Q: The target is a HIT family protein from Minwuia.

Its sequence is: MAAGFRIDPRLADMSLAVGDWPLCHVRLVDDGRWPWLLLIPRREGAVELFDLSQADRAALIEEAAEAARAVRELIGADKTNVATLGNQVPQMHVHVIGRLKGDAAWPGPIWGAGEPEPMEPEAAHELVERLRDMVDIRFTF

The starting design, a 66-residue minibinder, is: MSREELERLFEKHRRELREAAESDEDIDPEEVDRTMREIRELQRRLFRGVDVYILMKLNEKRRRKR

Modelled complex:
């Protein structure tokens, strides 16, 4: 990460790195109930959407759309959810989740639904590699 | 049915799906679909998930049309 930009430890501790897109650092949340990505704009001090420039907000939405396509394709999801919820961790981050009808929280949101189910490390690694391979916006590391 | 019995049934179905996902053999799509339908209610009742890795592997097998 560049000097001045740092990921909140609470986001880092719950996830594994996938890579960097032009705007966002992308992570896979360690919860095997659903494919769940975090997109974290690499902008020091960004807390709310309005802290980002208009160009960065446009980039954020494009990267969120690419992430949504990836999680949908990964498992053949029925829907994707794209949302921000920063009440506990203020650092700006966008959640992108693939959802199947009948998953653990369907049709509700994932927040507050049961407990995270950590993945086996080798399985999580394979998921990350697959995500890197399936996207049109290429990751840097 | 007790929560313990529901958990055992959930784990049975999840194991069946994992075995199908990890097998070298082609999957039987109808058997996998039936197990997926059966586990849906258990997932919601228990707030448990099949596992994204299992789902990814099953999805890849179906897309390959082996």
């Amino acid at each position: 990460m560049a000097a001045g930009f740092r990921i909140d430890p609470r986001l880092a501790d719950m996830s594994l790195a996938v890579g960097d897109w032009p705007l966002c650092h992308v992570r896979l949340v360690d919860d095997g109930r659903w494919p769940w990505l975090l997109l974290i704009p690499r902008r020091e001090g960004a807390v709310e959407l309005f802290d980002l420039s208009q160009a960065d907000r446009a980039a954020l939405i494009e990267e969120a759309a690419e992430a949504a396509r990836a999680v949908r394709e990964l498992i053949g999801a029925d829907k994707t959810n794209v949302a921000t919820l920063g009440n506990q961790v203020p650092q700006m981050h966008v959640h992108v989740i693939g959802r199947l009808k009948g998953d653990a929280a369907w049709p509700g949101p994932i927040w507050g639904a049961g407990e995270p189910e950590p993945m086996e490390p080798e399985a999580a690694h394979e998921l990350v590699e697959r995500l890197r391979d399936m996207v049109d916006i290429r990751f840097t590391f | 049915m007790s929560r313990e019995e529901l958990e055992r049934l959930f784990e049975k179905h999840r194991r069946e799906l994992r075995e199908a996902a990890e097998s070298d053999e082609d999957i039987d799509p109808e058997e996998v679909d039936r197990t997926m339908r059966e586990i849906r209610e258990l997932q919601r009742r228990l707030f448990r998930g099949v596992d994204v890795y299992i789902l990814m592997k099953l999805n890849e097998k179906r897309r390959r049309k082996r």

What is the site like?

A: It combines a helical surface, including L74, I75, E126, L127 and R130, with strand residue L100 and loops carrying G32 to P35, K101 to W106, and E117. The structures and outcomes here are computed by a structural model, so they are plausible but unverified by measurement.

Q: The first round is V52->L/R63->A. In the binder's third helix, V52 packs against target G32, W34, P35 and L127 and shares a backbone hydrogen bond with G32, while R63 grazes E73. What happens?

A: Predicted affinity is essentially unchanged, so the starting design remains the incumbent, the best so far. L52 keeps those contacts and adds target M119, while A63 makes no lasting contact. There seems to be room for a slightly longer aliphatic side chain at 52.

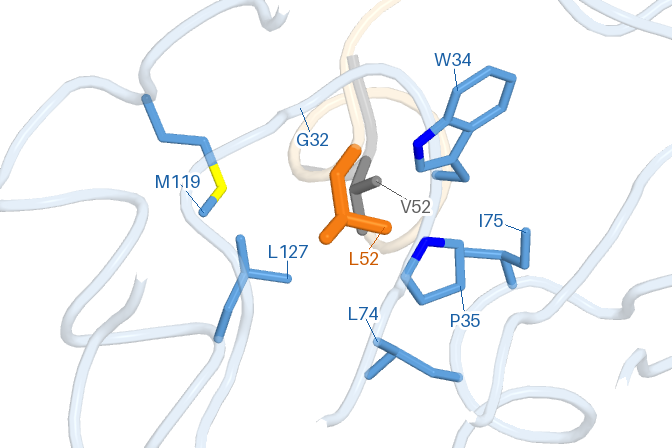
V52->L beside target G32, W34, P35, M119 and L127, with the old side chain gray, the new one orange and target residues blue. Only one of the repeated predictions is pictured each time, with dashes for its possible hydrogen bonds; the text goes by what most predictions agree on, which may be fewer bonds.

Q: What about Q43->Y/R48->F/M56->T? Q43, in the second helix, hydrogen-bonds to the target's G102 backbone and touches D103. Loop residue R48 forms a salt bridge with target E117, and M56, in the third helix, lies against L74, E126, L127 and R130.

A: The modelled interface deteriorates sharply. The binder has no reliable placement, so new contacts are unknown. Losing a charge pair and shortening a well-packed methionine could both contribute.

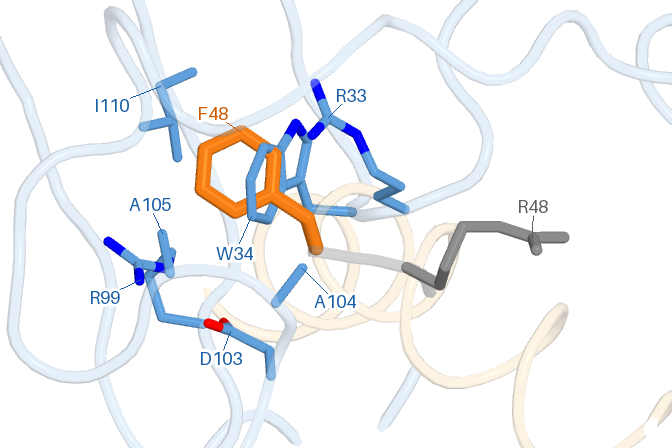
R48->F laid onto the incumbent's pose, near target R33, W34, D103 and A104.

Q: And Q43->Y/G49->R? Q43 meets target G102 and D103, and G49, in the binder's loop, hydrogen-bonds through its backbone to E117.

A: This is computed to be very unfavorable, and the binding geometry is uncertain. Arginine may crowd a turn suited to glycine, though the tyrosine could equally be responsible.

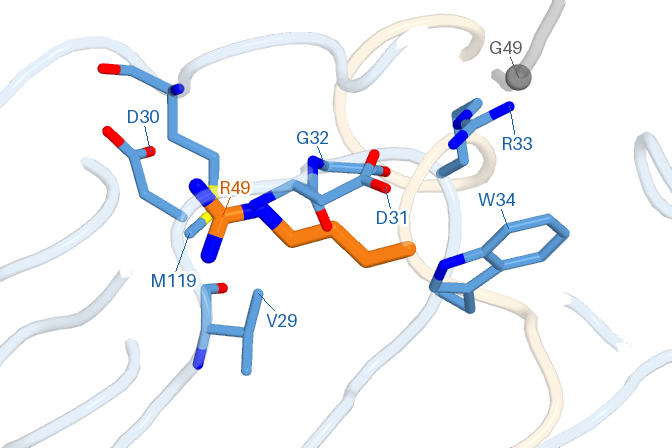
G49->R laid onto the incumbent's pose, near target D30, D31, G32 and R33.

Q: R48->V/V52->W alters the salt-bridge partner of target E117 and the valine beside W34 and P35. How does it fare?

A: It is predicted to bind far more weakly, with no dependable pose. Valine cannot pair with glutamate, and tryptophan may overfill a space that accepts leucine.

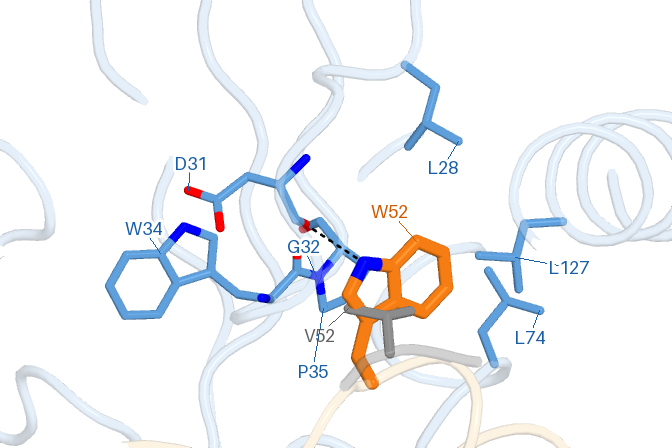
V52->W among target G32, W34, P35, L74 and L127.

Q: Next is R40->E/R48->L/E60->I. R40, in the second helix, hydrogen-bonds to the target's K101 backbone and rests on G102. R48 pairs with target E117, and E60, in the third helix, with R130.

A: Predicted affinity is much lower, and the model cannot settle on a complex. Removing complementary charges from separate parts of the interface is a plausible cause.

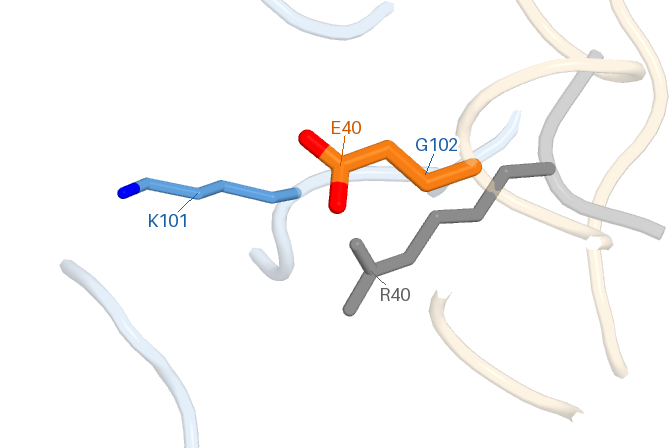
R40->E near target K101 and G102.

Q: What does Q43->M/F47->Y do? Q43 bonds to the target's G102 backbone, and loop residue F47 packs against A113 and G114.

A: The modelled interface deteriorates. M43 still touches target D103 but lacks the hydrogen bond, while Y47 keeps the phenylalanine's contacts. The cost could come from either the missing bond or accommodating the added hydroxyl.

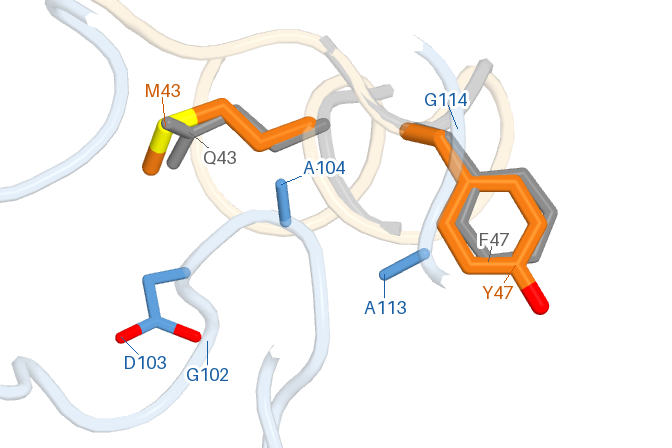
F47->Y/Q43->M with target G102, D103, A113 and G114.

Q: Consider F47->G/N59->Y. F47 lies on target A113 and G114. N59, in the third helix, hydrogen-bonds to the backbone of E73 and L74 and touches I75.

A: The pair is computed to be favorable and becomes the incumbent. Y59 spreads over target E73, I75 and G76, while G47 only brushes R33, A104 and E117. A broad ring may suit this helix end better than an amide, or glycine may relax the binder's loop.

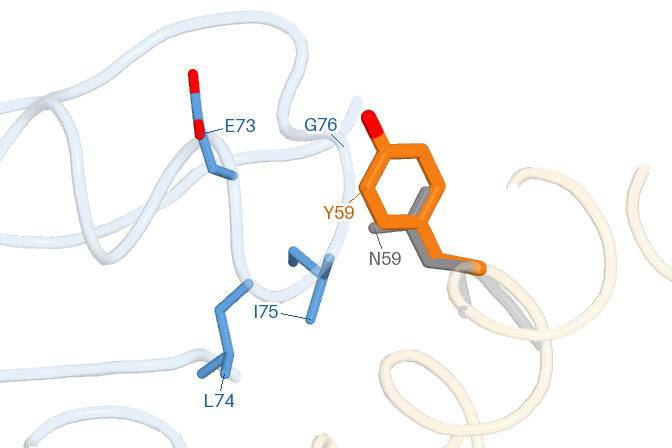
N59->Y against target E73, L74, I75 and G76.

Q: How about R14->N/V52->T/Y59->N? R14, in the first helix, forms a salt bridge with target E117, V52 sits by W34 and P35, and Y59 covers I75 and its neighbors.

A: Predicted affinity is lower. N14 loses contact, and R48 also loses its bridge to target E117. T52 adds hydrogen bonds to the G32 and W34 backbone, N59 regains its original bonds, and binder Q43 shifts its bonding to D103 and A104. Extra hydrogen bonds apparently fail to repay the lost charge pairs and aromatic packing.

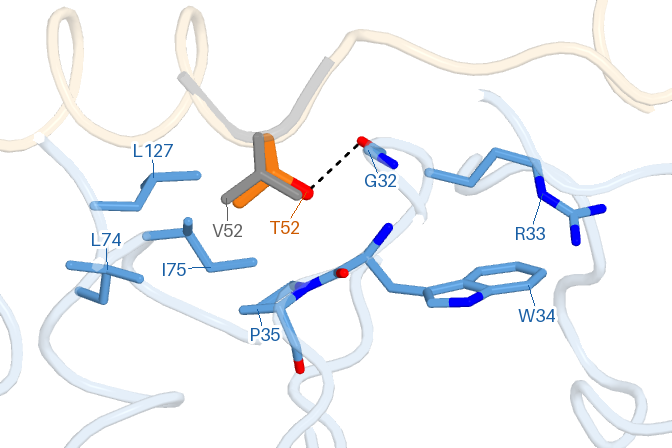
V52->T beside target G32, W34, P35 and L127.

Q: In R40->F/L55->F, the old arginine meets target K101 and G102, and the leucine, in the third helix, packs against I75 and L100. What follows?

A: The variant is predicted to bind much more weakly. Both rings keep the old packing partners, but F40 cannot bond to target K101. Binder Y53 also loses its hydrogen bond to E126, R44 leaves G102, and Y59 leaves E73, suggesting that added bulk displaces the binder.

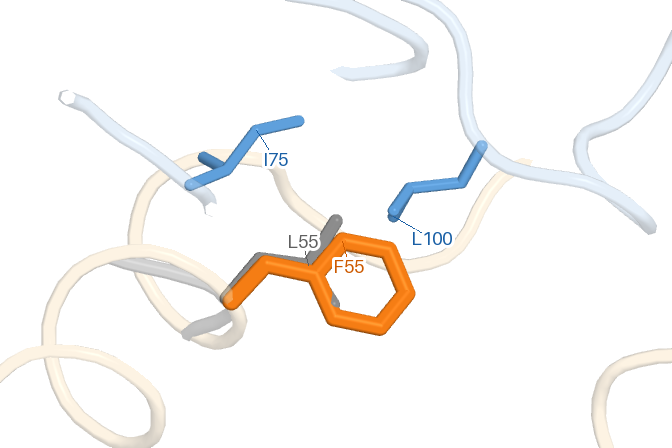
L55->F against target I75 and L100.

Q: And G47->A/V52->F/Y53->L? G47 makes only glancing contacts, and V52 nestles by target W34 and P35. Its neighbor Y53 packs on A123 and E126 and hydrogen-bonds to the latter.

A: These substitutions are computed to be strongly unfavorable, leaving no trustworthy pose. As with tryptophan, a ring at 52 may be too large, although losing the tyrosine or stiffening the loop could also matter.

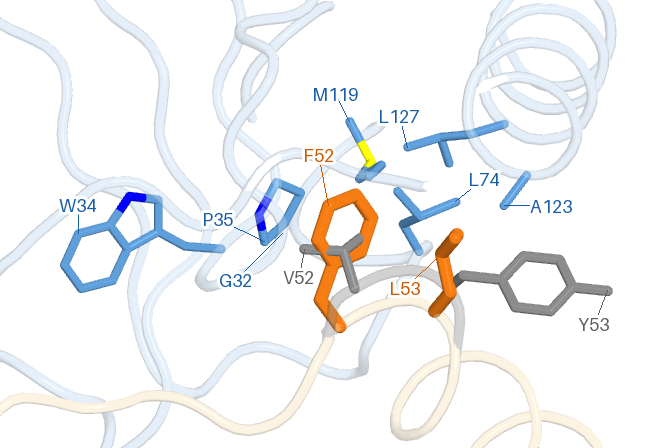
V52->F/Y53->L near target W34, P35, A123 and L127.

Q: The next round is R14->K/R48->M/M56->F. Both arginines pair with target E117, and M56 packs among L74, E126, L127 and R130.

A: The modelled interface deteriorates greatly. Neither K14 nor M48 bridges to target E117. F56 keeps the methionine's partners, but binder Y53 contacts L127 in place of V52, and E60 approaches the like-charged E126. Lost salt bridges and a rigid ring disturbing the helix are both plausible reasons.

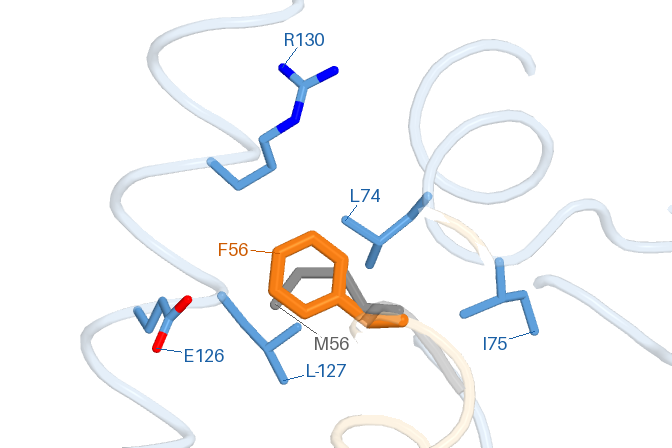
M56->F among target L74, I75, E126, L127 and R130.

Q: What of K57->L/Y59->L? In the third helix, K57 forms a salt bridge with target E126, and Y59 covers E73, I75 and G76.

A: It is predicted to bind more weakly. L57 has no stable partner, and L59 reaches only target I75. Binder Y53 gains L127, but L55 loses L100. Leucine seems to supply neither the lysine's charge nor the tyrosine's breadth.

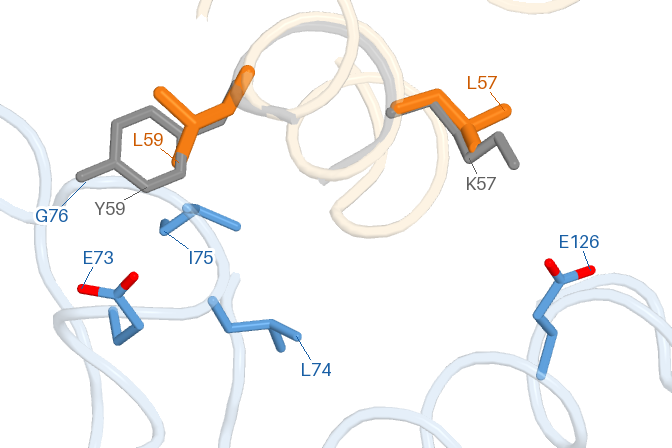
Y59->L/K57->L with target E73, I75, G76 and E126.

Q: Take R44->K/L55->V/K57->M. R44, in the second helix, rests on target G102, L55 spans I75 and L100, and K57 pairs with E126.

A: Predicted affinity is far lower. K44 loses contact, V55 reaches only target I75, and M57 just skims R130. Binder Y53 loses its bond to E126, and Y59 slips off E73. Valine may be too short here, with the missing salt bridge compounding the loss.

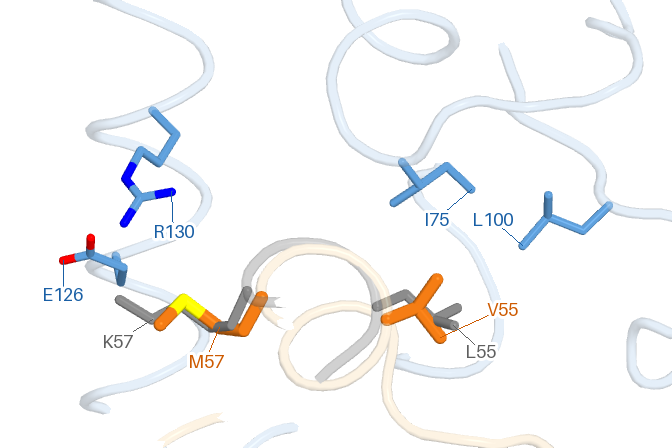
L55->V/K57->M near target I75, L100, E126 and R130.

Q: What about H13->Y/R37->K/D51->G? H13 and R37, in the first and second helices, have no consistent target contact, while loop residue D51 grazes G32 and M119.

A: The result is computed to be about neutral, and the incumbent stays. Y13 and K37 remain off the interface, and G51 brushes target G32. Binder R14 loses its bridge to E117, which suggests that this bridge is dispensable here.

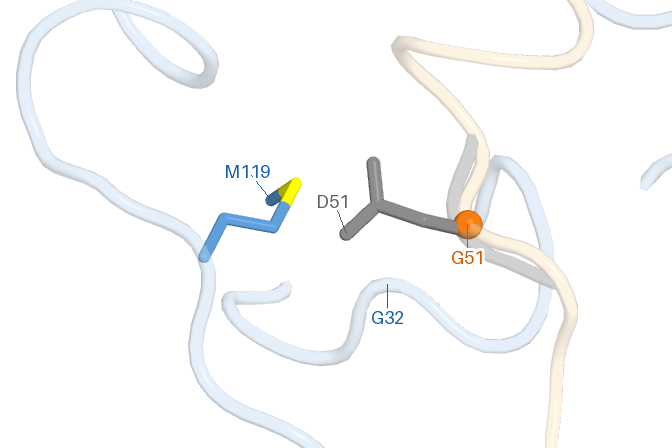
D51->G near target G32 and M119.

Q: And E16->K/R44->N/D51->G? E16, in the first helix, has no regular target partner, R44 rests on G102, and D51 lightly touches G32 and M119.

A: This design is predicted to bind more tightly and becomes the incumbent. N44 keeps target G102 and adds hydrogen bonds to the D103 and W106 backbone. K16 stays clear of the target, and G51 skims G32. A short amide fitting exposed loop backbone is the likeliest explanation, though N44 is not tested alone.

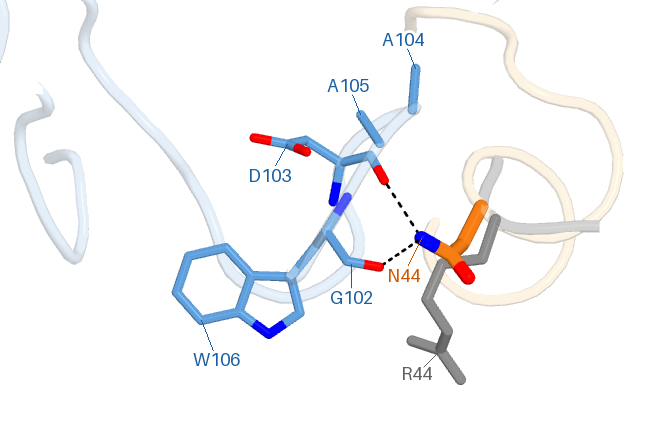
R44->N beside target G102, D103, A104 and W106.

Q: How does R40->Q/Q43->S fare? R40 now only grazes target K101 and G102, while Q43 bonds to G102 and touches D103.

A: Predicted affinity holds about level, and the incumbent stands. Q40 and S43 both touch that target loop lightly, and binder Y53 loses its bond to E126. Perhaps N44 holds the loop well enough without them.

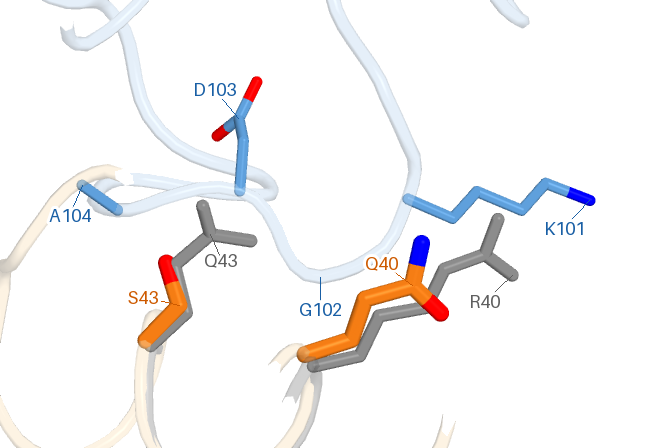
Q43->S/R40->Q along target K101, G102, D103 and A104.

Q: Then G47->I/R48->I/L55->V? G47 is scarcely in contact, R48 pairs with target E117, and L55 packs against I75 and L100.

A: The combination is computed to be highly unfavorable, and no convincing complex emerges. Branched side chains may strain the binder's loop, while the salt bridge is removed and position 55 is shortened.

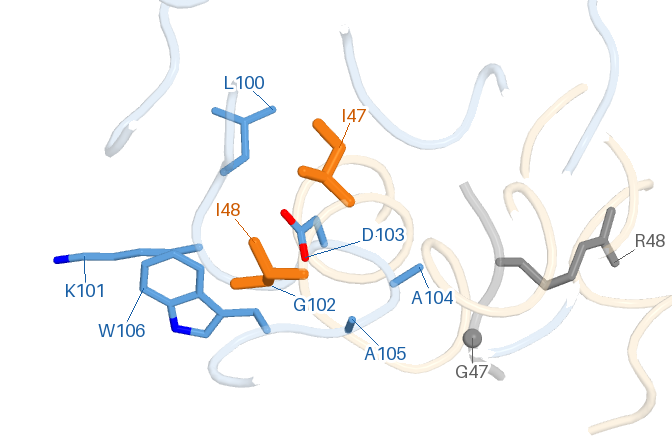
G47->I/R48->I laid onto the incumbent's pose, near target G102, D103, A104 and W106.

Q: What about D24->E/Q43->S? D24 sits in a binder loop with no lasting target contact, and Q43 meets G102 and D103.

A: The modelled interface is about as good as before, so the incumbent stays. E24 remains out of contact, and S43 brushes target G102, D103 and A104. Again, the glutamine's hydrogen bond looks optional with N44 present.

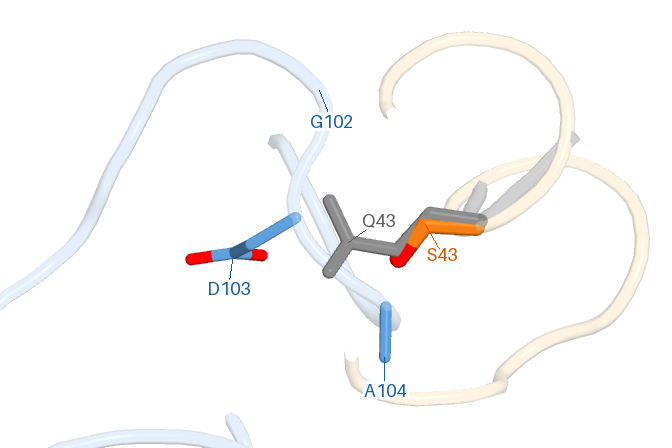
Q43->S near target G102, D103 and A104.

Q: Which design is best overall?

A: The one carrying E16->K/R44->N/F47->G/D51->G/N59->Y. It is predicted to bind far more tightly than the starting design, with a confidently modelled interface.

Its sequence is: MSREELERLFEKHRRKLREAAESDEDIDPEEVDRTMREIRELQNRLGRGVGVYILMKLYEKRRRKR

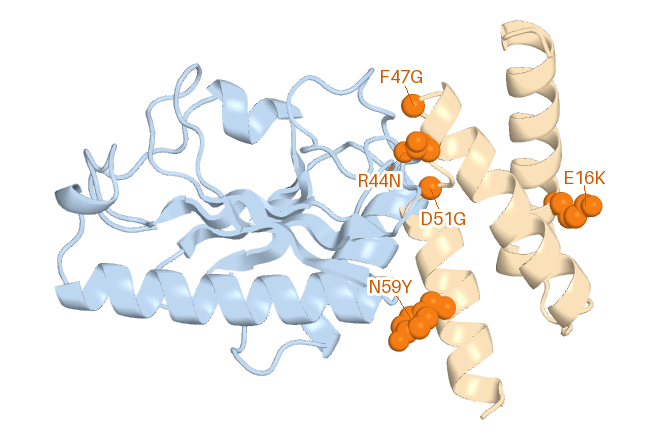
The whole final complex, with the target pale blue, the binder pale orange and side chains that differ from the start as orange spheres.

Q: What does this target want from a binder?

A: The predictions favor a third helix with closely fitted nonpolar side chains: valine or leucine at 52 against target W34, P35 and L127, leucine at 55 against I75 and L100, and methionine at 56 against L74 and L127. Around them, they favor tyrosines at 53 and 59, with K57 and E60 pairing with target E126 and R130.

Toward the target's loops, they favor asparagine at 44 for backbone hydrogen bonds, arginine at 48 for E117, and glycine at 47 and 49. Binder positions 40 and 43 tolerate glutamine and serine, respectively, alongside N44.

They disfavor aromatic rings at 52, 55 and 56, shortening 55 or 56, and replacing the charges at 48, 57 and 60 with nonpolar groups. Every round combines substitutions, so each single-position preference remains an inference.